Substitutions in a minibinder against a Methylobacterium polyhydroxyalkanoic acid system protein

The target is a polyhydroxyalkanoic acid system protein from Methylobacterium, or possibly one domain of it. Its site is a largely helical surface with a nonpolar stretch bordered by polar and charged side chains. All structures here are computed, and the effect of each substitution is inferred from how a model rates the predicted interface, not from measurement.

Target sequence: MPKRLTITVPHALGAAEVRRRIDLHMDWAFRRLEAEKIRVEAEDWLGNRRAFSGSGYGQTARVAIQVADDALEVEALVPWMASLFAPVIESVGRHYVGRLLSDEAA

Starting binder sequence: DEERKRERKNEIIEELERALRLLERMKEAVEREMEEEEEPSEEMLKFLEMIDDMIDFLRSLIREVEEEM

Predicted complex (target, then binder):
Amino acid sequence: MPKRLTITVPHALGAAEVRRRIDLHMDWAFRRLEAEKIRVEAEDWLGNRRAFSGSGYGQTARVAIQVADDALEVEALVPWMASLFAPVIESVGRHYVGRLLSDEAA
Amino acid sequence: DEERKRERKNEIIEELERALRLLERMKEAVEREMEEEEEPSEEMLKFLEMIDDMIDFLRSLIREVEEEM
Repeated sequence: MPKRLTITVPHALGAAEVRRRIDLHMDWAFRRLEAEKIRVEAEDWLGNRRAFSGSGYGQTARVAIQVADDALEVEALVPWMASLFAPVIESVGRHYVGRLLSDEAA
Repeated sequence: DEERKRERKNEIIEELERALRLLERMKEAVEREMEEEEEPSEEMLKFLEMIDDMIDFLRSLIREVEEEM
């Protein structure tokens, strides 16, 4: 059964600014993941929600983000085998979300 | 304020180092299982490749975070 991983990070930027930053850095993020042998496809924004699918190493995962005015929620559905790496995925995810929400990503 | 930035930075590094140690333990377990088999499966080889790549990635990420600080 796939495992659901959720990261919620508060912010005071407002939803529009976070969406802007996500769009601004998306190409970089996709190239970075491709260098790690992970191909990503993105759906269009549906309101403040955006979904992604990633594939690599014979595995497929889905990620959805929900942007609120005061928080960013990231939910990932990973295959059972990849779920053994849940702590690693969460640690890396928190790091990059933190960078996205910092002054450096503006 | 400077102390808070250093404390957050150290927390990030500690979290990443815990993840790295987990991956290293997983790698050792997979390698032991491979030694018990005459021919490892393709799925097991891909799993080991993924673990190795993740270890390399985390080591690079930890170095990057340290250099920002």

The 69-residue binder meets the site with two helices. The first runs along target L84, F85, P87, V88, S91 and H95. The second spans target M81, F85, V88, V92, H95 and Y96, and also reaches Y57, R32, E36, K37 and R99. Each step is compared with the parent sequence, the best design up to that point.

In step 1, E15T/E49L scores below the parent sequence and is dropped. Binder E15 had hydrogen-bonded to target S91, while binder E49 formed a salt bridge with target K37 and lay against target Y57. Leucine cannot keep that charge pair, which may matter, but the variant has no reliable pose in which to check.

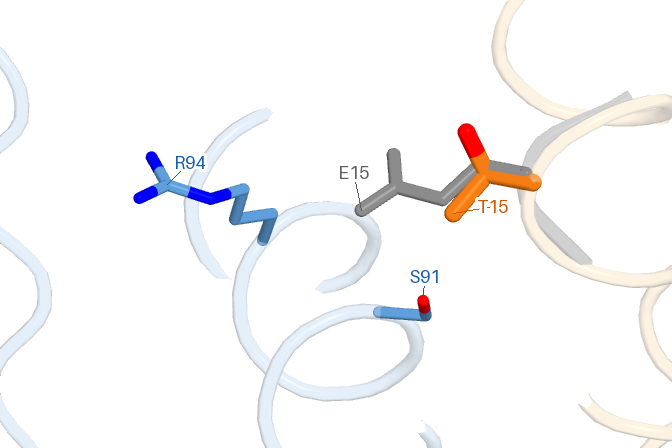
E15T near target S91 and R94, with the variant laid onto the earlier pose, the old side chain gray, the new one orange and target residues blue. These views use one predicted model apiece and draw its polar contacts as dashes; a bond that most other predictions lack is treated as absent in the text.

Step 2, A19D, is predicted to bind far more tightly and becomes the parent sequence. The alanine only touched target V88. Aspartate keeps that contact and adds a hydrogen bond to target S91. Pairing a carboxylate with the serine hydroxyl at the edge of the nonpolar surface probably accounts for the gain.

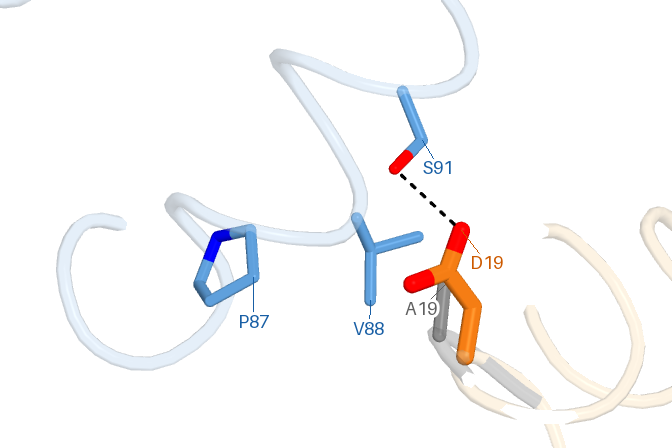
A19D with target P87, V88 and S91.

With I51T/S60R in step 3, predicted binding is stronger, and both substitutions are kept. Binder T51 rests against target F85 as the isoleucine did. Binder S60 had no consistent partner, whereas the long, positive R60 forms a salt bridge with target E36. That bridge is a plausible cause, although neither change is tested alone.

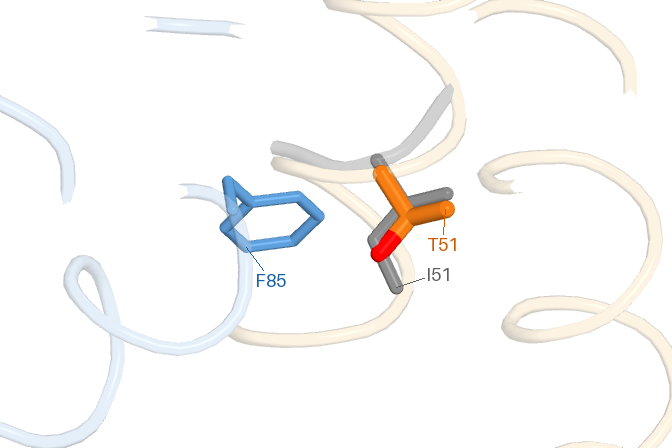
I51T beside target F85.

In step 4, M50L/V65H greatly underperforms in silico and is discarded. Binder M50 had lain against target Y57 and F85, and binder V65 grazed target H95. Branched leucine may fit those aromatic rings less well than flexible methionine, or histidine may be too polar at binder position 65. The binding mode is too uncertain to decide.

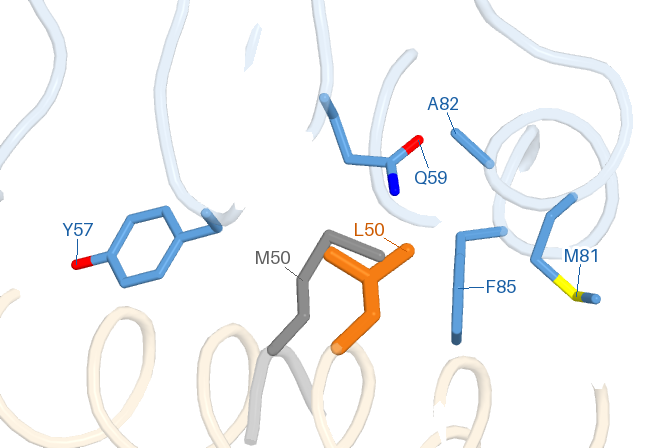
M50L among target Y57, Q59, M81, A82 and F85.

Step 5, D19K/F57L, scores far below the parent sequence and is set aside. Lysine replaces the carboxylate that accepted a hydrogen bond from target S91, and leucine removes the binder ring that covered target E36 and V92. Either loss could explain why the model no longer places the binder with confidence.

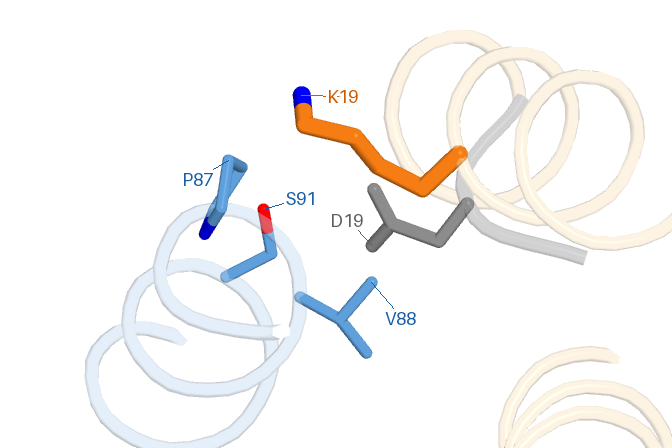
D19K near target P87, V88 and S91.

E28V/V65L, in step 6, outperforms the parent sequence in silico and replaces it. Binder position 28 has no persistent target contact before or after. At binder position 65, the longer leucine turns a glancing touch on target H95 into proper packing. Better coverage of that ring may explain the result, though an indirect effect of E28V remains possible.

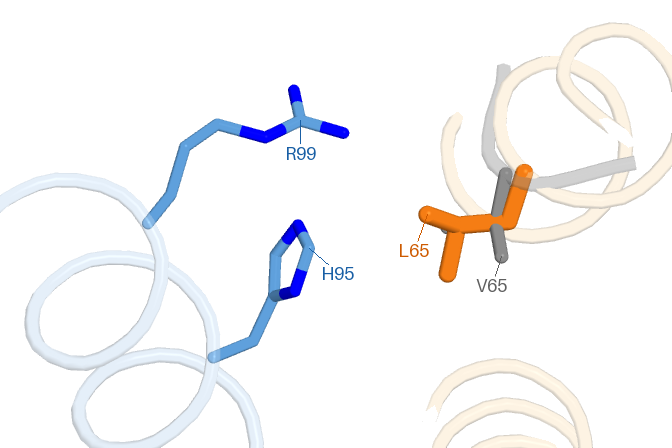
V65L with target H95 and R99.

For F57K/L61T in step 7, predicted binding is much weaker, so the parent sequence stands. Binder F57 had contacted target E36 and V92, and binder L61 sat against target H95. A charged side chain and a small polar one probably leave this face of the second helix short of nonpolar surface. No dependable pose emerges.

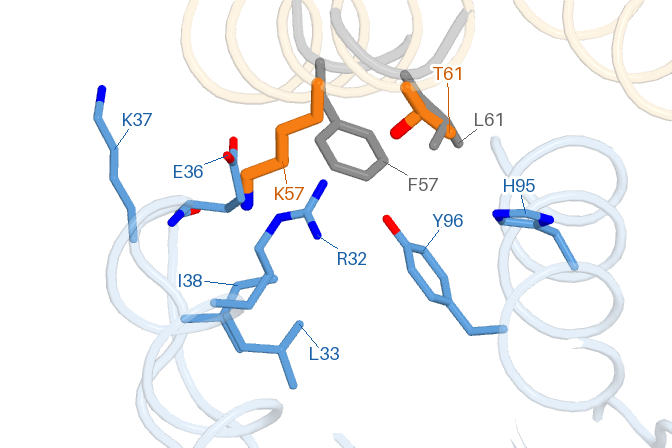
F57K/L61T laid onto the earlier pose, near target residues including R32, E36, H95 and Y96.

Step 8, E15D/E64K, is predicted to bind far more weakly and is not kept. Binder E15 had hydrogen-bonded to target S91, and binder E64 in this parent sequence pairs with target R32. Lysine would turn that attraction into repulsion, a likely cost, but the complex is poorly defined and the shorter aspartate may also contribute.

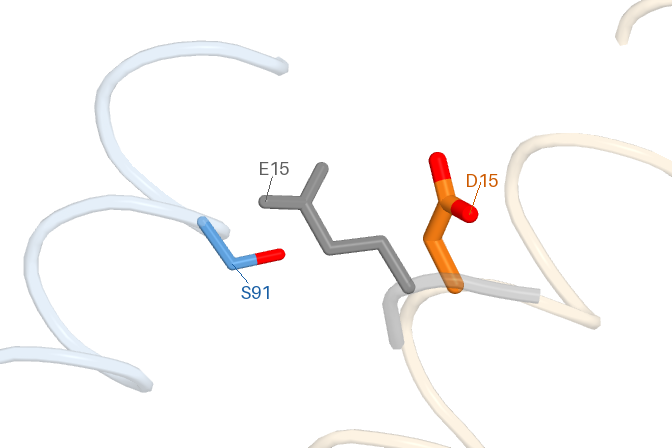
E15D beside target S91.

In step 9, L16F/F47Y scores above the parent sequence and is carried forward. Binder L16 only brushed target S91 and V92, while the larger phenylalanine packs against both and reaches H95. Binder Y47 retains its predecessor's contacts with target M81, L84 and F85, and binder M50 gains one with target A82. The ring at binder position 16 appears to fill spare room, although the two substitutions are not separated.

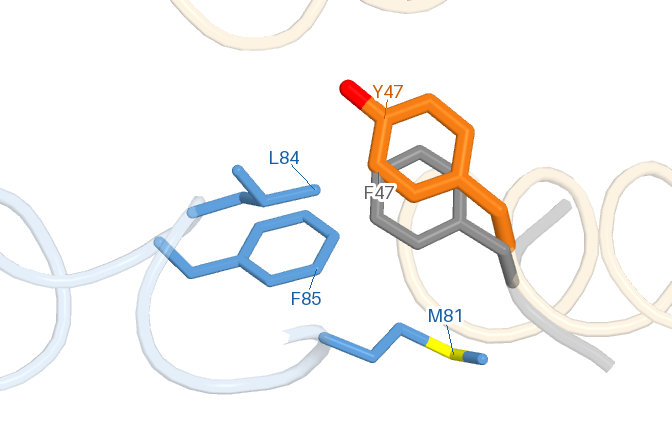
F47Y against target M81, L84 and F85.

Predicted binding is far weaker for F16S/E49D in step 10, and the pair is rejected. Serine is too small to cover target S91, V92 and H95 as binder F16 did. Aspartate keeps the charge of binder E49 but may fall short of target K37 and Y57. Both explanations are tentative, since the binder's placement is unresolved.

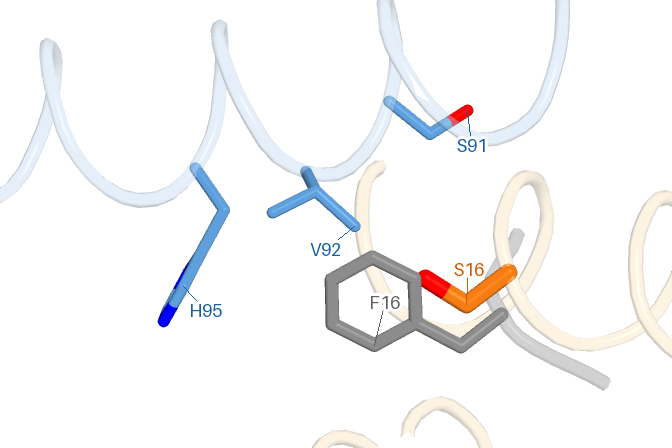
F16S near target S91, V92 and H95.

Step 11, F16I/M50E, also scores far below the parent sequence and is dropped. Isoleucine lacks the broad ring that binder F16 laid across target S91, V92 and H95. Glutamate would bring a charge to where binder M50 met target Y57, A82 and F85. Burying it would probably be costly, but there is no trustworthy model of the contacts.

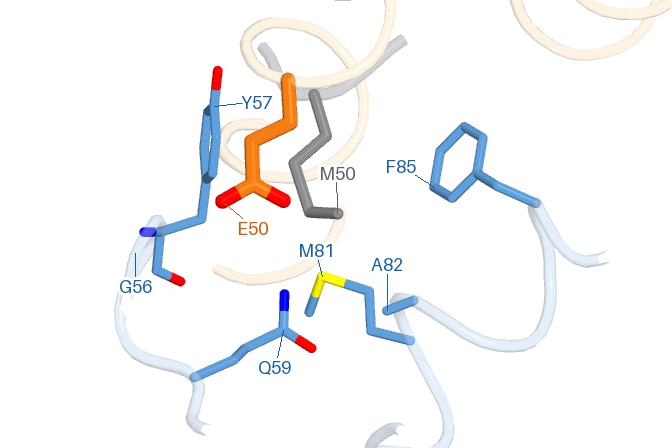
M50E laid onto the earlier pose, with target G56, Y57, Q59, M81, A82 and F85.

In step 12, D19E/L22I scores about level with the parent sequence, which is retained. Binder E19 preserves both the contact with target V88 and the hydrogen bond to S91, suggesting that either acidic residue serves. Binder I22 loses the leucine's contact with target P87. Packing of binder E15 on target S91 and binder M26 on target L84 also lapses, with little net effect.

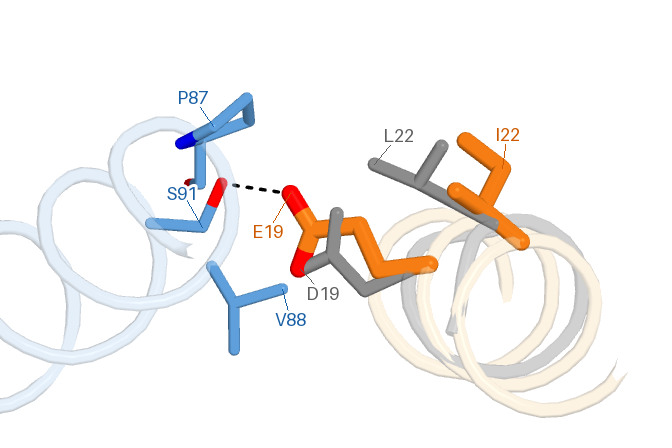
D19E/L22I with target P87, V88 and S91.

E15N, in step 13, leaves predicted binding essentially unchanged and is not adopted. Asparagine gives up the glutamate's hydrogen bond and packing with target S91, and binder I12 leaves target H95. These contacts therefore seem dispensable here, perhaps because binder D19 also engages the serine. This casts more suspicion on E49L and E64K in steps 1 and 8, although those steps used other parent sequences and other residues at position 15.

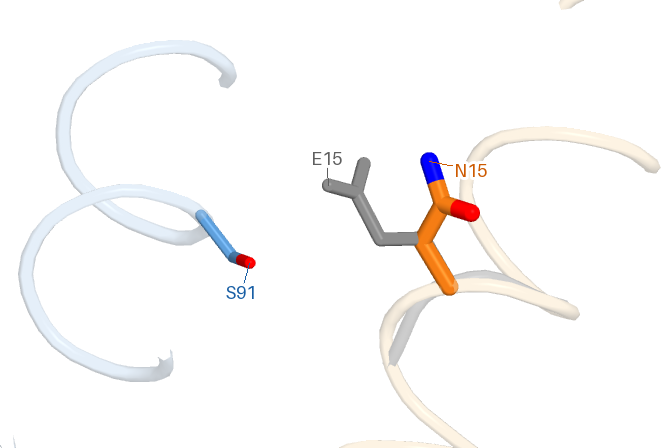
E15N beside target S91.

Step 14, K46T, is predicted to bind more tightly and gives a new parent sequence. Binder K46 lay against target Y57, whereas threonine contacts target M81, and binder M50 now also reaches target Q59. A short, uncharged side chain may let this end of the helix settle better against the nonpolar surface.

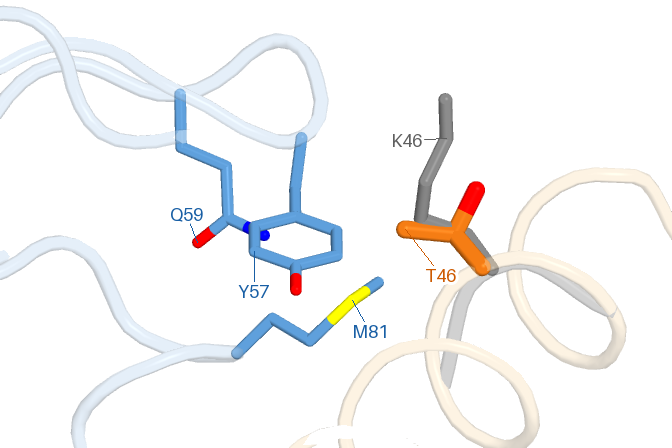
K46T with target Y57, Q59 and M81.

In step 15, E43R/F57K underperforms in silico and is discarded. Binder R43 keeps the contact with target M81 and adds W80. Binder K57 forms a salt bridge with target E36 and a hydrogen bond to Y96, but it loses the ring's contact with V92 and sits near the like charge of R32. Binder L61 shifts from target H95 to V92, and binder M50 loses target Q59. The new polar bonds apparently do not compensate, consistent with the other steps that replace binder F57, though each carries a second substitution.

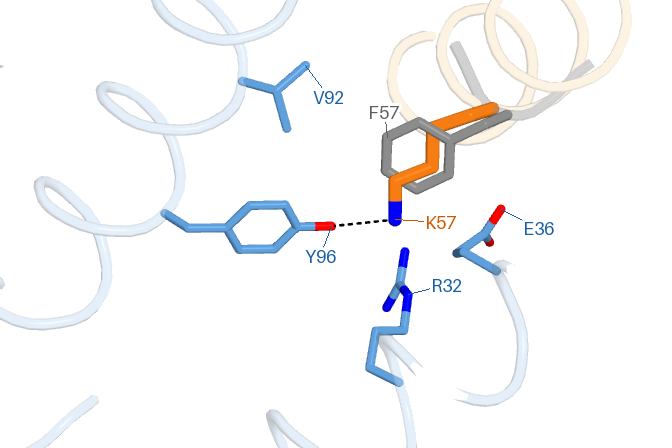
F57K among target R32, E36, V92 and Y96.

With I12T/M26R in step 16, predicted binding is about the same, and the parent sequence stays. Binder T12 still touches target H95. Binder R26 trades the methionine's packing on target L84 and F85 for a hydrogen bond to the L84 backbone. Binder L22, Y47 and M54 lose contact with target P87, M81 and F85, respectively, so the new bond may simply offset lost packing.

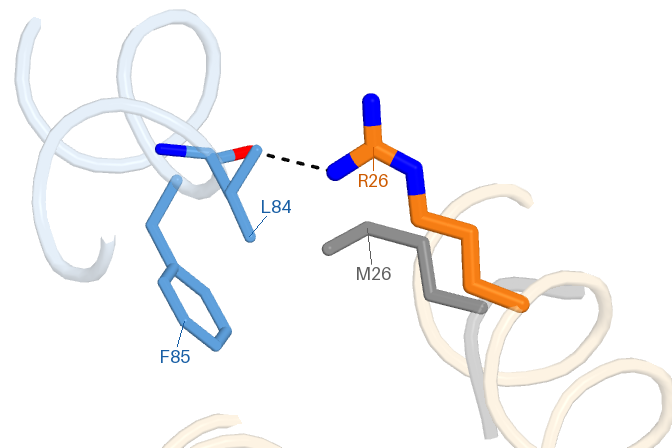
M26R with target L84 and F85.

Step 17, M26R/E43D, scores on a par with the parent sequence and is not taken up. Binder R26 again bonds to the backbone of target L84, and binder Y47 and M54 again lose target M81 and F85. Binder D43 touches target M81 as the glutamate did. The same exchange of packing for a polar bond seems roughly neutral.

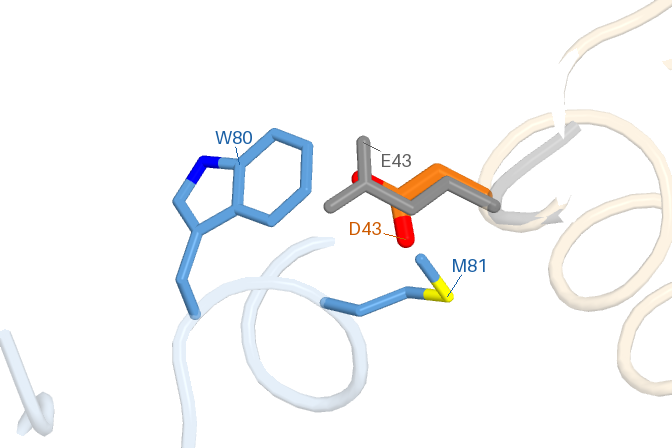
E43D near target W80 and M81.

The best design is that of step 14, carrying L16F/A19D/E28V/K46T/F47Y/I51T/S60R/V65L. It has a confidently modelled interface and is predicted to bind far more tightly than the start.

Final binder sequence: DEERKRERKNEIIEEFERDLRLLERMKVAVEREMEEEEEPSEEMLTYLEMTDDMIDFLRRLIRELEEEM

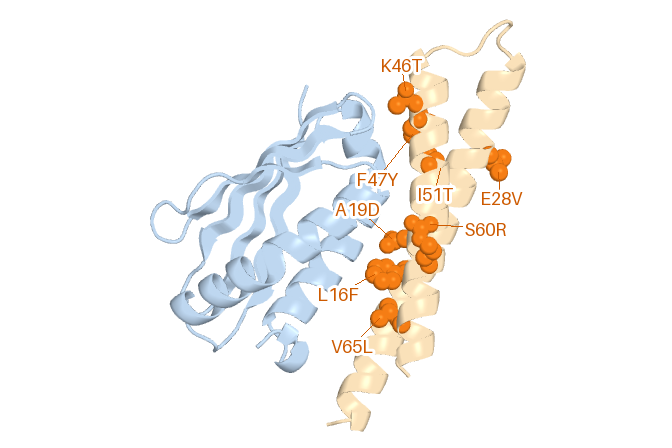
The final complex, with the target pale blue, the binder pale orange and side chains that differ from the start as orange spheres.

The predictions favor a binder that covers this target's nonpolar stretch with sizeable hydrophobic side chains. Binder L23, Y47, M50 and M54 share the surface of target M81, A82, L84, F85 and V88. Aromatic rings at binder positions 16 and 57 meet target V92, and leucines at 61 and 65 meet H95. A small, neutral threonine is preferred to lysine at binder position 46.

Around this core, the predictions favor complementary polar groups, most clearly an acid at binder position 19 for target S91. Binder E49 and D53 pair with target K37, binder R60 with target E36, and binder E64 and E68 with target R32 and R99. Binder positions 12, 15, 22 and 26 tolerate some change. Changes to avoid, judged from paired substitutions, are shrinking binder F16, replacing M50 or F57, making L61 polar, shortening or neutralizing E49, and placing lysine at position 19 or 64.